Designing a small binder for a HicB-like antitoxin domain

Our target is a HicB-like antitoxin domain from Dubosiella, a protein of the toxin-antitoxin kind, in which an antitoxin restrains its partner toxin. The site we aim at is mixed. Its helices offer Met41, Asp44, Cys45, Thr48, Trp49, Ala52, Met53, Asp55 and Asp56; its strands offer Val11, Gln13, Ser17, Leu19, Phe21, Met29, Thr30 and Glu31; its loops add Asp15, Pro26, Gln27 and Cys28. So there are greasy patches with acidic residues close by. The binder is a 65-residue minibinder built mainly from helices.

Every structure and every outcome here is computed, read from a structure prediction model's score for the interface, and none is measured in a laboratory.

The target's sequence: MKKLVYPAEFVKQDDGSYLVFFVDIPQCMTEGKDLPNALYMAEDCLKTWAQAMVDDGLSLPTATSGENAKPTKGGFISLATAELKDSKPVIKSVSLPHWMADEAAKAHLSLSGVLQEALSQKLSM
The binder we start from: MRRVVRFLLRRVMDIAEKKLEEGNIPKLRRFLKLFREHMPGLSPEIQEEAEKALRGDPRIRAVIQ

Here is the predicted structure of the unmutated complex.
């Protein structure tokens, strides 16, 4: 698993809840009802976004170090962490009956996609 | 890019809808102000989709004017 650390700005609202903005990731924003929940939501937001980027083959932005991150919205900076699943693909060779390969091609099916779905079901995932 | 756009818009709309359900219009207005100040850091495509989503909800549109 890959571990990530990014600075986030926590902005307290009048009712004690917090908005969370990521310094390096404008697409990551969330809210928590109190500080413990806001930290949880920030780390969930980071995990979800980063996993989607890695799964799409996109690179992650360089994290600003916590000492260099400055609040811009009147909040405070804290670090959020996330752990990602290993998404590095492994190539495995398989053989199919010729007619099955032809029909899959005609239907525009992704062989790797179909295999992953079937494996997920067999592994109770 | 489409997944990243959906991710952002879902988060923004969830936050806005919660504030609407709470009936706290000043809090919603402050959130929308912070988000619109945040938006120039996004790609033009994302900015356009975000504006479309915000202005597509009459309750939110009334607040951002």
């Amino acid at each position: 698993m890959k571990k990530l650390v990014y600075p986030a700005e926590f902005v307290k609202q009048d009712d004690g809840s917090y908005l969370v903005f990521f310094v390096d990731i404008p697409q990551c924003m969330t809210e928590g009802k109190d500080l413990p929940n806001a930290l949880y939501m920030a780390e969930d937001c980071l995990k979800t976004w980063a996993q989607a980027m890695v799964d799409d083959g996109l690179s992650l932005p360089t994290a600003t170090s916590g000492e260099n991150a400055k609040p811009t919205k009147g909040g405070f900076i804290s670090l959020a962490t996330a752990e990602l699943k290993d998404s590095k693909p492994v190539i495995k060779s398989v053989s199919l009956p010729h007619w099955m390969a032809d029909e899959a091609a005609k239907a525009h099916l992704s062989l790797s996609g179909v295999l992953q779905e079937a494996l997920s079901q067999k592994l109770s995932m | 890019m489409r997944r990243v756009v959906r991710f952002l818009l879902r988060r923004v709309m969830d936050i806005a809808e919660k504030k609407l359900e709470e009936g706290n219009i000043p809090k919603l207005r402050r959130f929308l102000k912070l988000f619109r100040e945040h938006m120039p850091g996004l790609s033009p495509e994302i900015q356009e989709e975000a504006e479309k989503a915000l202005r597509g909800d009459p309750r939110i549109r009334a607040v951002i004017q």

1. Would changing leucine 8 to valine hurt how this binder sticks to the target? Residue 8 lies in the binder's first helix, but the starting design has no placement the model trusts, so we cannot say what leucine touches. No, the replacement is predicted to help, and it enters the working design. Valine 8 now rests against the target's Gln27. Perhaps the smaller greasy side chain fits more easily, though without a reliable earlier picture that stays a guess.

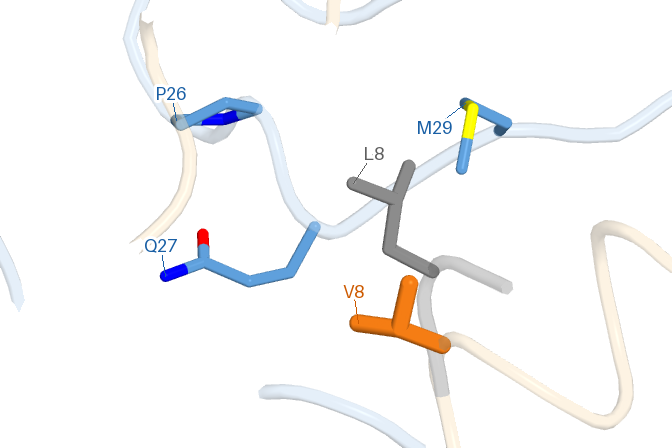
Leucine 8 (gray) replaced by valine (orange), with the target's Pro26, Gln27 and Met29 in blue. In every panel, a dashed line is a polar contact in that particular model; the text follows the consensus of the predictions, so the two can differ.

2. Would ordering two replacements together, leucine 34 to arginine and leucine 42 to phenylalanine, give me a better binder than I have now? Leucine 34, in the second helix, touches the target's Phe21 and Lys73; leucine 42, in a loop, lies against Pro26 and Gln27. Yes, a better binder is predicted, and both changes are kept. Arginine 34 touches Phe21 and Met29, while phenylalanine 42 keeps both loop contacts. The binder's Phe31 gains Met29, but Phe7 loses Cys28, and Val12 and Ile15 both lose Met29. Arginine may gain by leaving Lys73, since like charges repel, but this step cannot divide the credit.

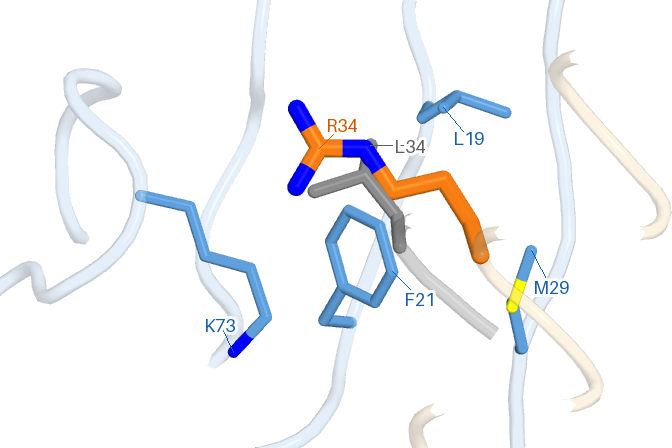
Leucine 34 to arginine, near the target's Leu19, Phe21, Met29 and Lys73.

3. Can you tell me whether changing valine 4 to alanine improves or worsens binding to the target? Valine 4, in the first helix, packs against the target's Met53, and its backbone hydrogen-bonds to Asp56. The model says it worsens binding, so valine stays. Alanine 4 keeps both of those contacts, but elsewhere Ile15 loses Glu31 and Lys27 loses its hydrogen bond to Ser17. A likely reason is size: alanine offers less greasy surface to Met53.

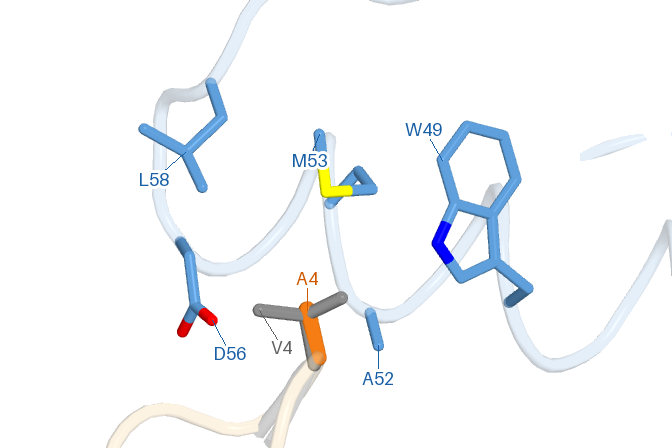
Valine 4 to alanine, near the target's Trp49, Ala52, Met53, Asp56 and Leu58.

4. Would changing arginine 11 to proline hurt how this binder sticks to the target? Arginine 11, in the first helix, forms a salt bridge with the target's Asp44 and packs against Cys45. Yes, it is predicted to hurt, and the working design keeps arginine. The model no longer finds a placement it trusts, so there are no new contacts to read. Proline has no charge to offer Asp44 and also tends to disrupt helices; either could be to blame.

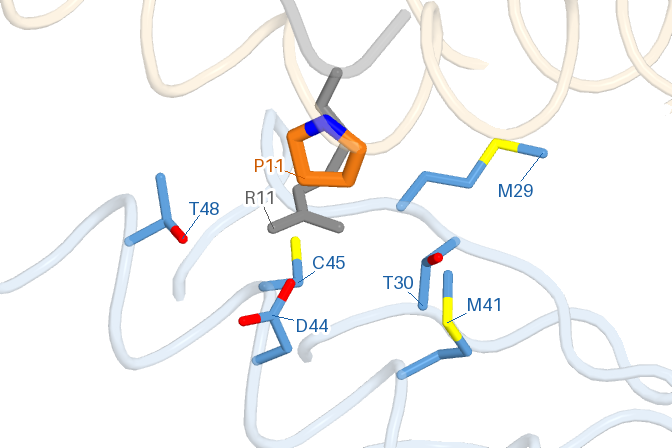
Arginine 11 to proline, near the target's Met29, Thr30, Met41, Asp44, Cys45 and Thr48.

5. Would ordering arginine 3 to serine give me a better binder than I have now? Arginine 3, near the start of the first helix, is busy: it packs against the target's Ala52, Asp55 and Asp56, forms a salt bridge with Asp56, and hydrogen-bonds to Gln116 and to the backbone of Asp55. Its own backbone also bonds to Asp56. Yes, a better binder is expected, and serine is carried forward. Serine 3 keeps Ala52 and the backbone bond, and its side chain hydrogen-bonds to Asp56; nearby, Val4 gains Ala52. The contacts don't explain this gain, since on paper arginine does more.

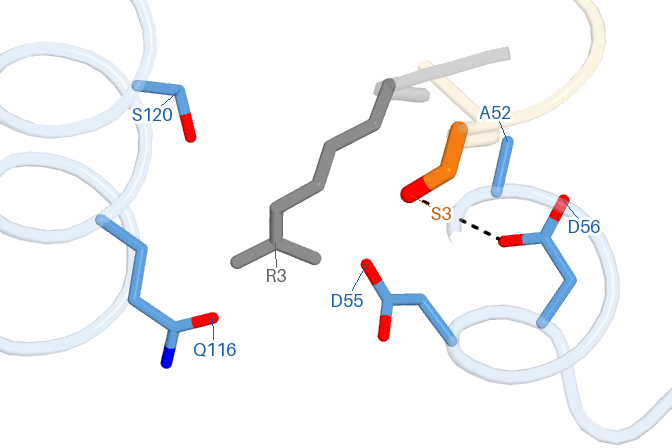
Arginine 3 to serine, near the target's Ala52, Asp55, Asp56, Gln116 and Ser120.

6. Can you tell me whether changing phenylalanine 42 to tyrosine improves or worsens binding to the target? In its loop, phenylalanine 42 covers the target's Pro26 and Gln27. Neither; it looks neutral to the model, and phenylalanine stays. Tyrosine 42 touches the same two residues. Around it, Phe7 gains Gln27 and Arg30 gains both packing and a hydrogen bond with Gln13, while Ile15 loses Glu31 and Lys27 loses Ser17. Both side chains are aromatic rings of similar size, which probably explains the tie.

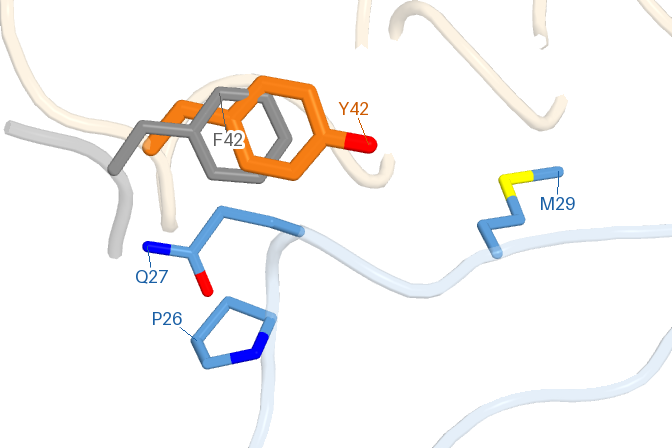
Phenylalanine 42 to tyrosine, near the target's Pro26, Gln27 and Met29.

7. Would changing phenylalanine 31 to leucine hurt how this binder sticks to the target? Phenylalanine 31 sits in the second helix and packs against the target's Met29. Yes, it is predicted to hurt, and badly, so the replacement is dropped. The model cannot place the altered binder with any confidence, which leaves no contacts to compare. Leucine is greasy too, so the loss may come from giving up the larger, aromatic side chain.

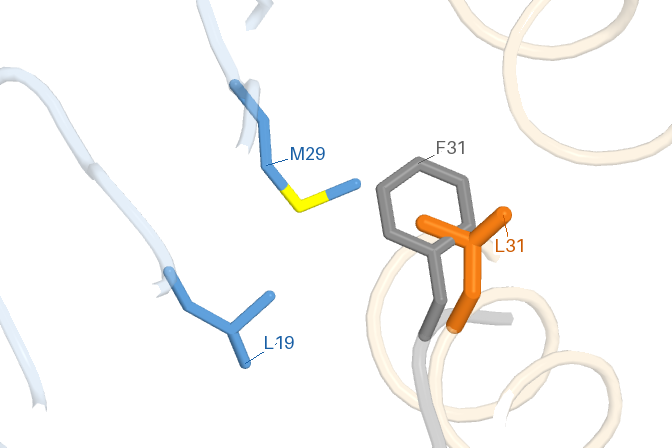
Phenylalanine 31 to leucine, near the target's Leu19 and Met29.

8. Would ordering serine 3 to leucine give me a better binder than I have now? Serine 3 packs against the target's Ala52 and bonds to Asp56 through both its backbone and its side chain. No, a far worse binder is predicted, and serine remains. Leucine 3 touches Ala52, Asp55 and Asp56 and keeps the backbone bond, while Val4 loses Ala52. So more residues are touched, yet the prediction falls. Leucine cannot make the side-chain hydrogen bond, and a greasy group is a poor partner for two acids, which is the likely trouble.

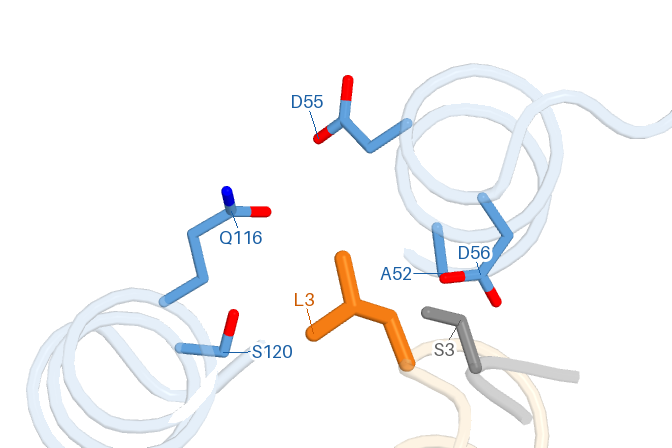
Serine 3 to leucine, near the target's Ala52, Asp55, Asp56, Gln116 and Ser120.

9. Can you tell me whether changing valine 8 to glutamine improves or worsens binding to the target? Valine 8 packs against the target's Gln27 from the first helix. It worsens binding by a wide margin, according to the model, and valine is kept. No trustworthy placement survives, so the new side chain's contacts are unknown. Glutamine is polar where valine is greasy, and that change of character is the probable cause.

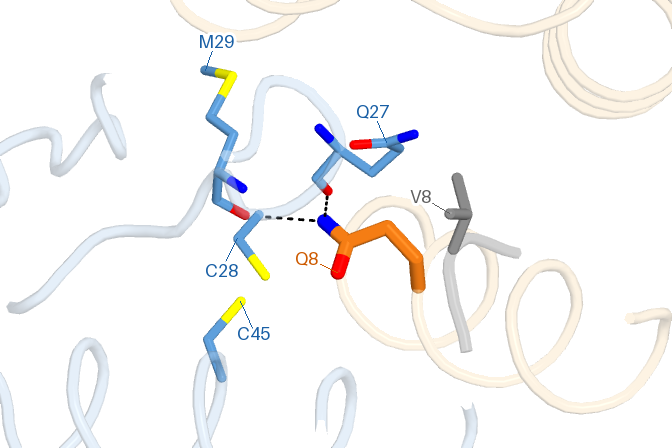
Valine 8 to glutamine, near the target's Gln27, Cys28, Met29 and Cys45.

10. Would changing arginine 10 to lysine hurt how this binder sticks to the target? Arginine 10, in the first helix, does no more than graze the target's Gln121 and Ser124. No, likely no real effect is the prediction, and the working design is unchanged. Lysine 10 holds no lasting contact with the target at all. The positive charge is retained and there was little contact to lose, so a tie seems reasonable.

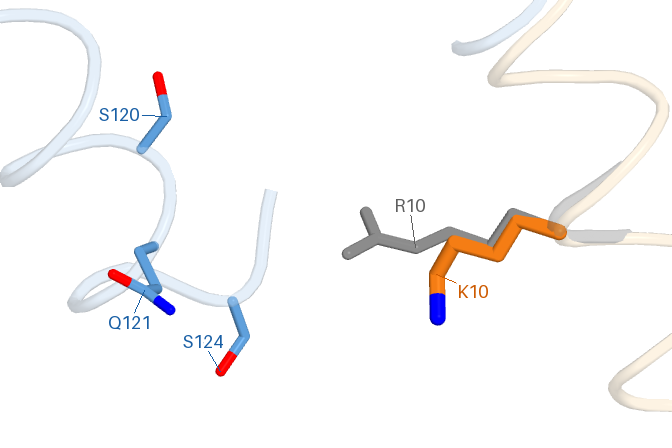
Arginine 10 to lysine, near the target's Ser120, Gln121 and Ser124.

11. Would ordering valine 4 to tryptophan give me a better binder than I have now? In the working design, valine 4 packs against the target's Ala52, Met53 and Leu58, and its backbone bonds to Asp56. No, a much worse binder is predicted, and valine stays once more. The model loses its confident placement, so no contacts can be listed. Tryptophan is far bulkier and probably does not fit. Alanine, smaller than valine, also did worse here, so an intermediate size seems to suit.

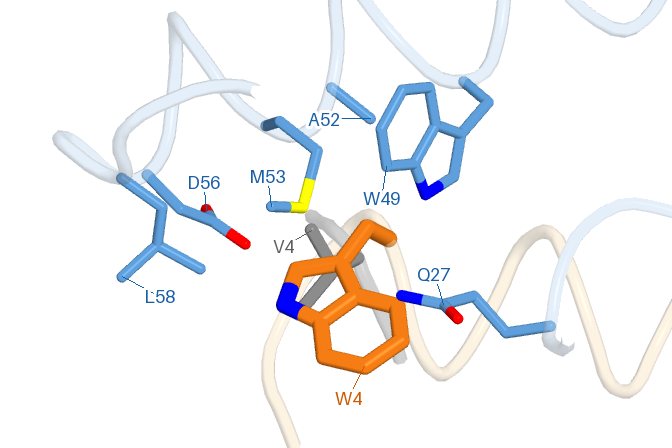
Valine 4 to tryptophan, near the target's Gln27, Trp49, Ala52, Met53, Asp56 and Leu58.

12. Can you tell me whether changing lysine 19 to arginine improves or worsens binding to the target? Lysine 19, late in the first helix, forms a salt bridge with the target's Glu31. Neither; the model calls it neutral, and lysine is retained. Arginine 19 makes a salt bridge with the same glutamate. One positive charge has replaced another, which is reason enough to expect little change.

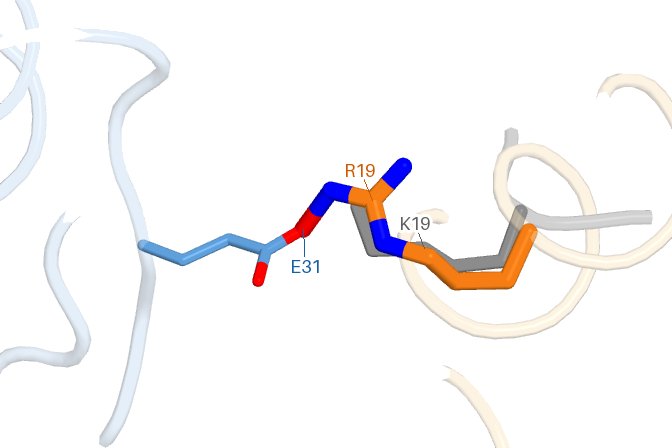
Lysine 19 to arginine, near the target's Glu31.

13. Would changing lysine 19 to histidine hurt how this binder sticks to the target? The starting point is again lysine, with its salt bridge to the target's Glu31. No, it should actually help, the model predicts, and histidine joins the working design. Histidine 19 hydrogen-bonds to Glu31 in place of the salt bridge. The contacts don't show why that should be better, since a full positive charge would seem at least as good a match for glutamate.

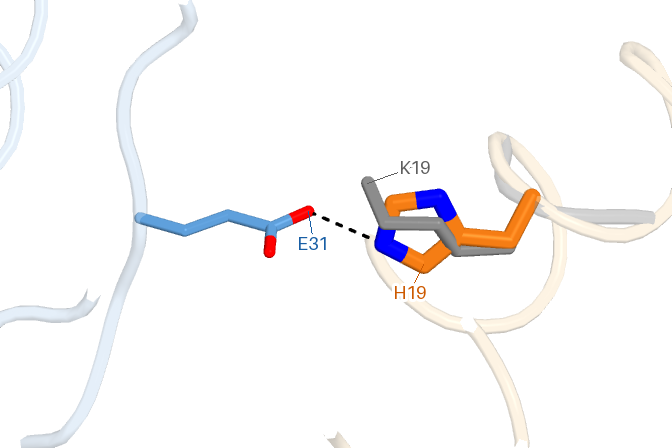
Lysine 19 to histidine, near the target's Glu31.

14. Would ordering phenylalanine 35 to glutamine give me a better binder than I have now? Phenylalanine 35, in the second helix, packs against the target's Met29. No, a far worse binder is predicted, and phenylalanine stays. Glutamine 35 still touches Met29, and there are even gains nearby: Phe7 reaches Gln27 and His38 reaches Met29. The likely reason is polarity, as glutamine is a weaker partner than an aromatic ring for a greasy methionine.

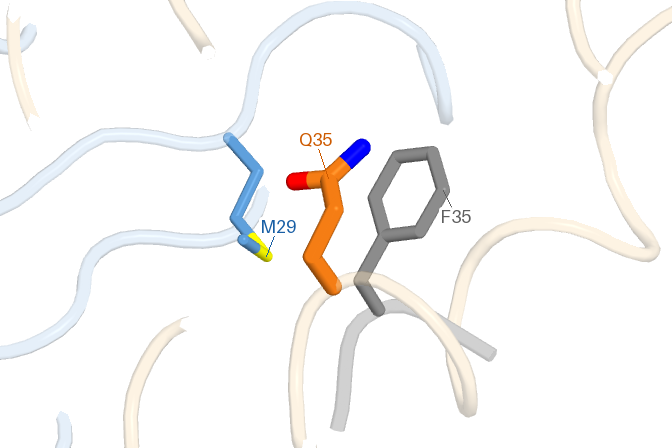
Phenylalanine 35 to glutamine, near the target's Met29.

15. Can you tell me whether changing phenylalanine 42 to leucine improves or worsens binding to the target? Phenylalanine 42 packs against the target's Pro26 and Gln27. The model says it improves binding, so leucine, the residue this loop began with, returns to the working design. Leucine 42 touches only Pro26. Elsewhere, Phe7 gains Gln27, Arg30 gains a salt bridge with Asp15, and the side chain of His38 hydrogen-bonds to the backbone of Pro26; against that, Val4 loses Ala52, Ile15 loses Glu31 and Arg34 loses Phe21. The new polar contacts may outweigh the losses, but that is only an inference.

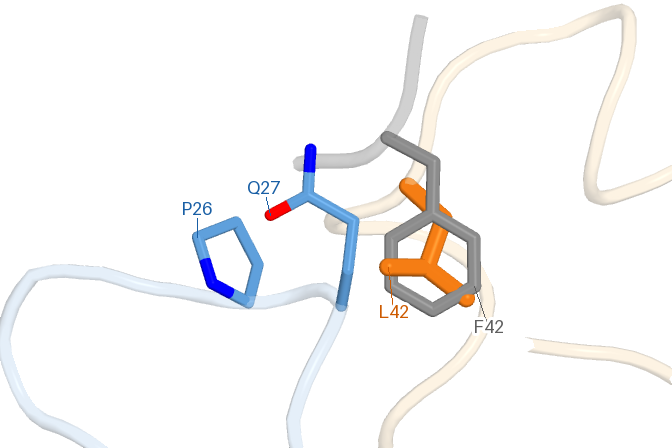
Phenylalanine 42 to leucine, near the target's Pro26 and Gln27.

16. Would changing lysine 18 to arginine and valine 63 to phenylalanine, both at once, hurt how this binder sticks to the target? Lysine 18 is in the first helix and valine 63 in the last, and neither has a lasting contact with the target. No, likely no real effect, by the model's estimate, and neither replacement is adopted. Arginine 18 just brushes Met41, and phenylalanine 63 still touches nothing on the target. Side chains that sit away from the interface probably have little say in it.

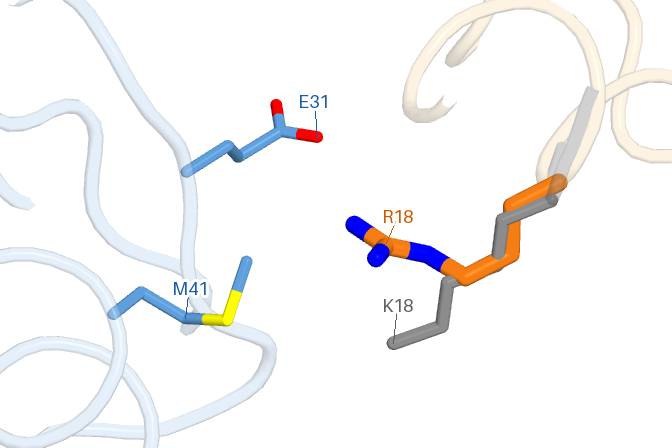
Lysine 18 to arginine, near the target's Glu31 and Met41.

17. Would ordering phenylalanine 7 to valine give me a better binder than I have now? Phenylalanine 7, in the first helix, packs against five target residues: Gln27, Cys28, Cys45, Thr48 and Trp49. No, a worse binder is predicted, and phenylalanine stays. Valine 7 touches only Thr48 and Ala52, although Arg11 picks up hydrogen bonds to Thr30 and Thr48. Valine is smaller and has no ring, so it probably covers too little of this greasy patch.

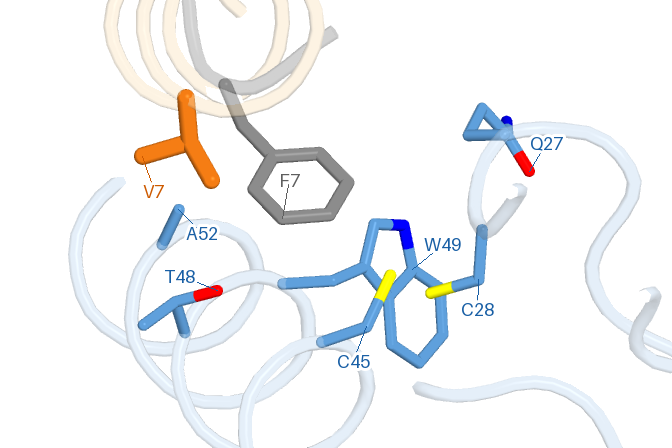
Phenylalanine 7 to valine, near the target's Gln27, Cys28, Cys45, Thr48, Trp49 and Ala52.

The best design overall is therefore the one that step 15 produces. It differs from the start by serine 3, valine 8, histidine 19 and arginine 34, and it is predicted to be far better, with a confidently modelled interface.

The final binder: MRSVVRFVLRRVMDIAEKHLEEGNIPKLRRFLKRFREHMPGLSPEIQEEAEKALRGDPRIRAVIQ

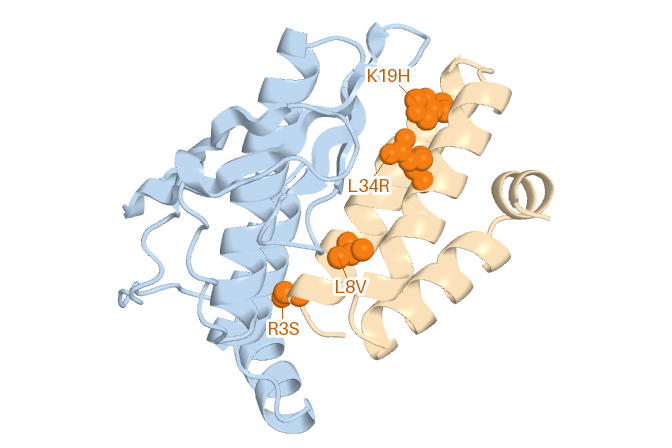
The whole final complex, with the target in pale blue, the binder in pale orange, and the side chains that differ from the start as orange spheres.

What, then, does this target want from a binder? The predictions favor an aromatic core. Phenylalanine at binder positions 7, 31 and 35 serves the greasy surface around the target's Met29, Cys28, Cys45 and Trp49, and each smaller or polar substitute tried there did worse. Beside that core, valine suits position 4, where both alanine and tryptophan fell short, and position 8, where it beat leucine and glutamine.

Around the edge, the predictions favor polar partners for the target's acids. Serine at position 3 meets Asp56 better than arginine or leucine does, so more contact is not always better. Position 19 faces Glu31, where histidine leads and lysine and arginine tie. Arginine 11 pairs with Asp44, though only proline was tested against it, so the value of its charge is not isolated. Arginine 34 arrived together with another change, and its own share remains uncertain. In the loop at position 42, leucine is favored over phenylalanine, with tyrosine no better than phenylalanine.

What to avoid, on these predictions: proline within the first helix, polar side chains in the greasy core, bulk at position 4, and a greasy side chain beside Asp55 and Asp56. Positions 10 and 18 touch little, and the changes tried there made no real difference, so effort is better spent elsewhere.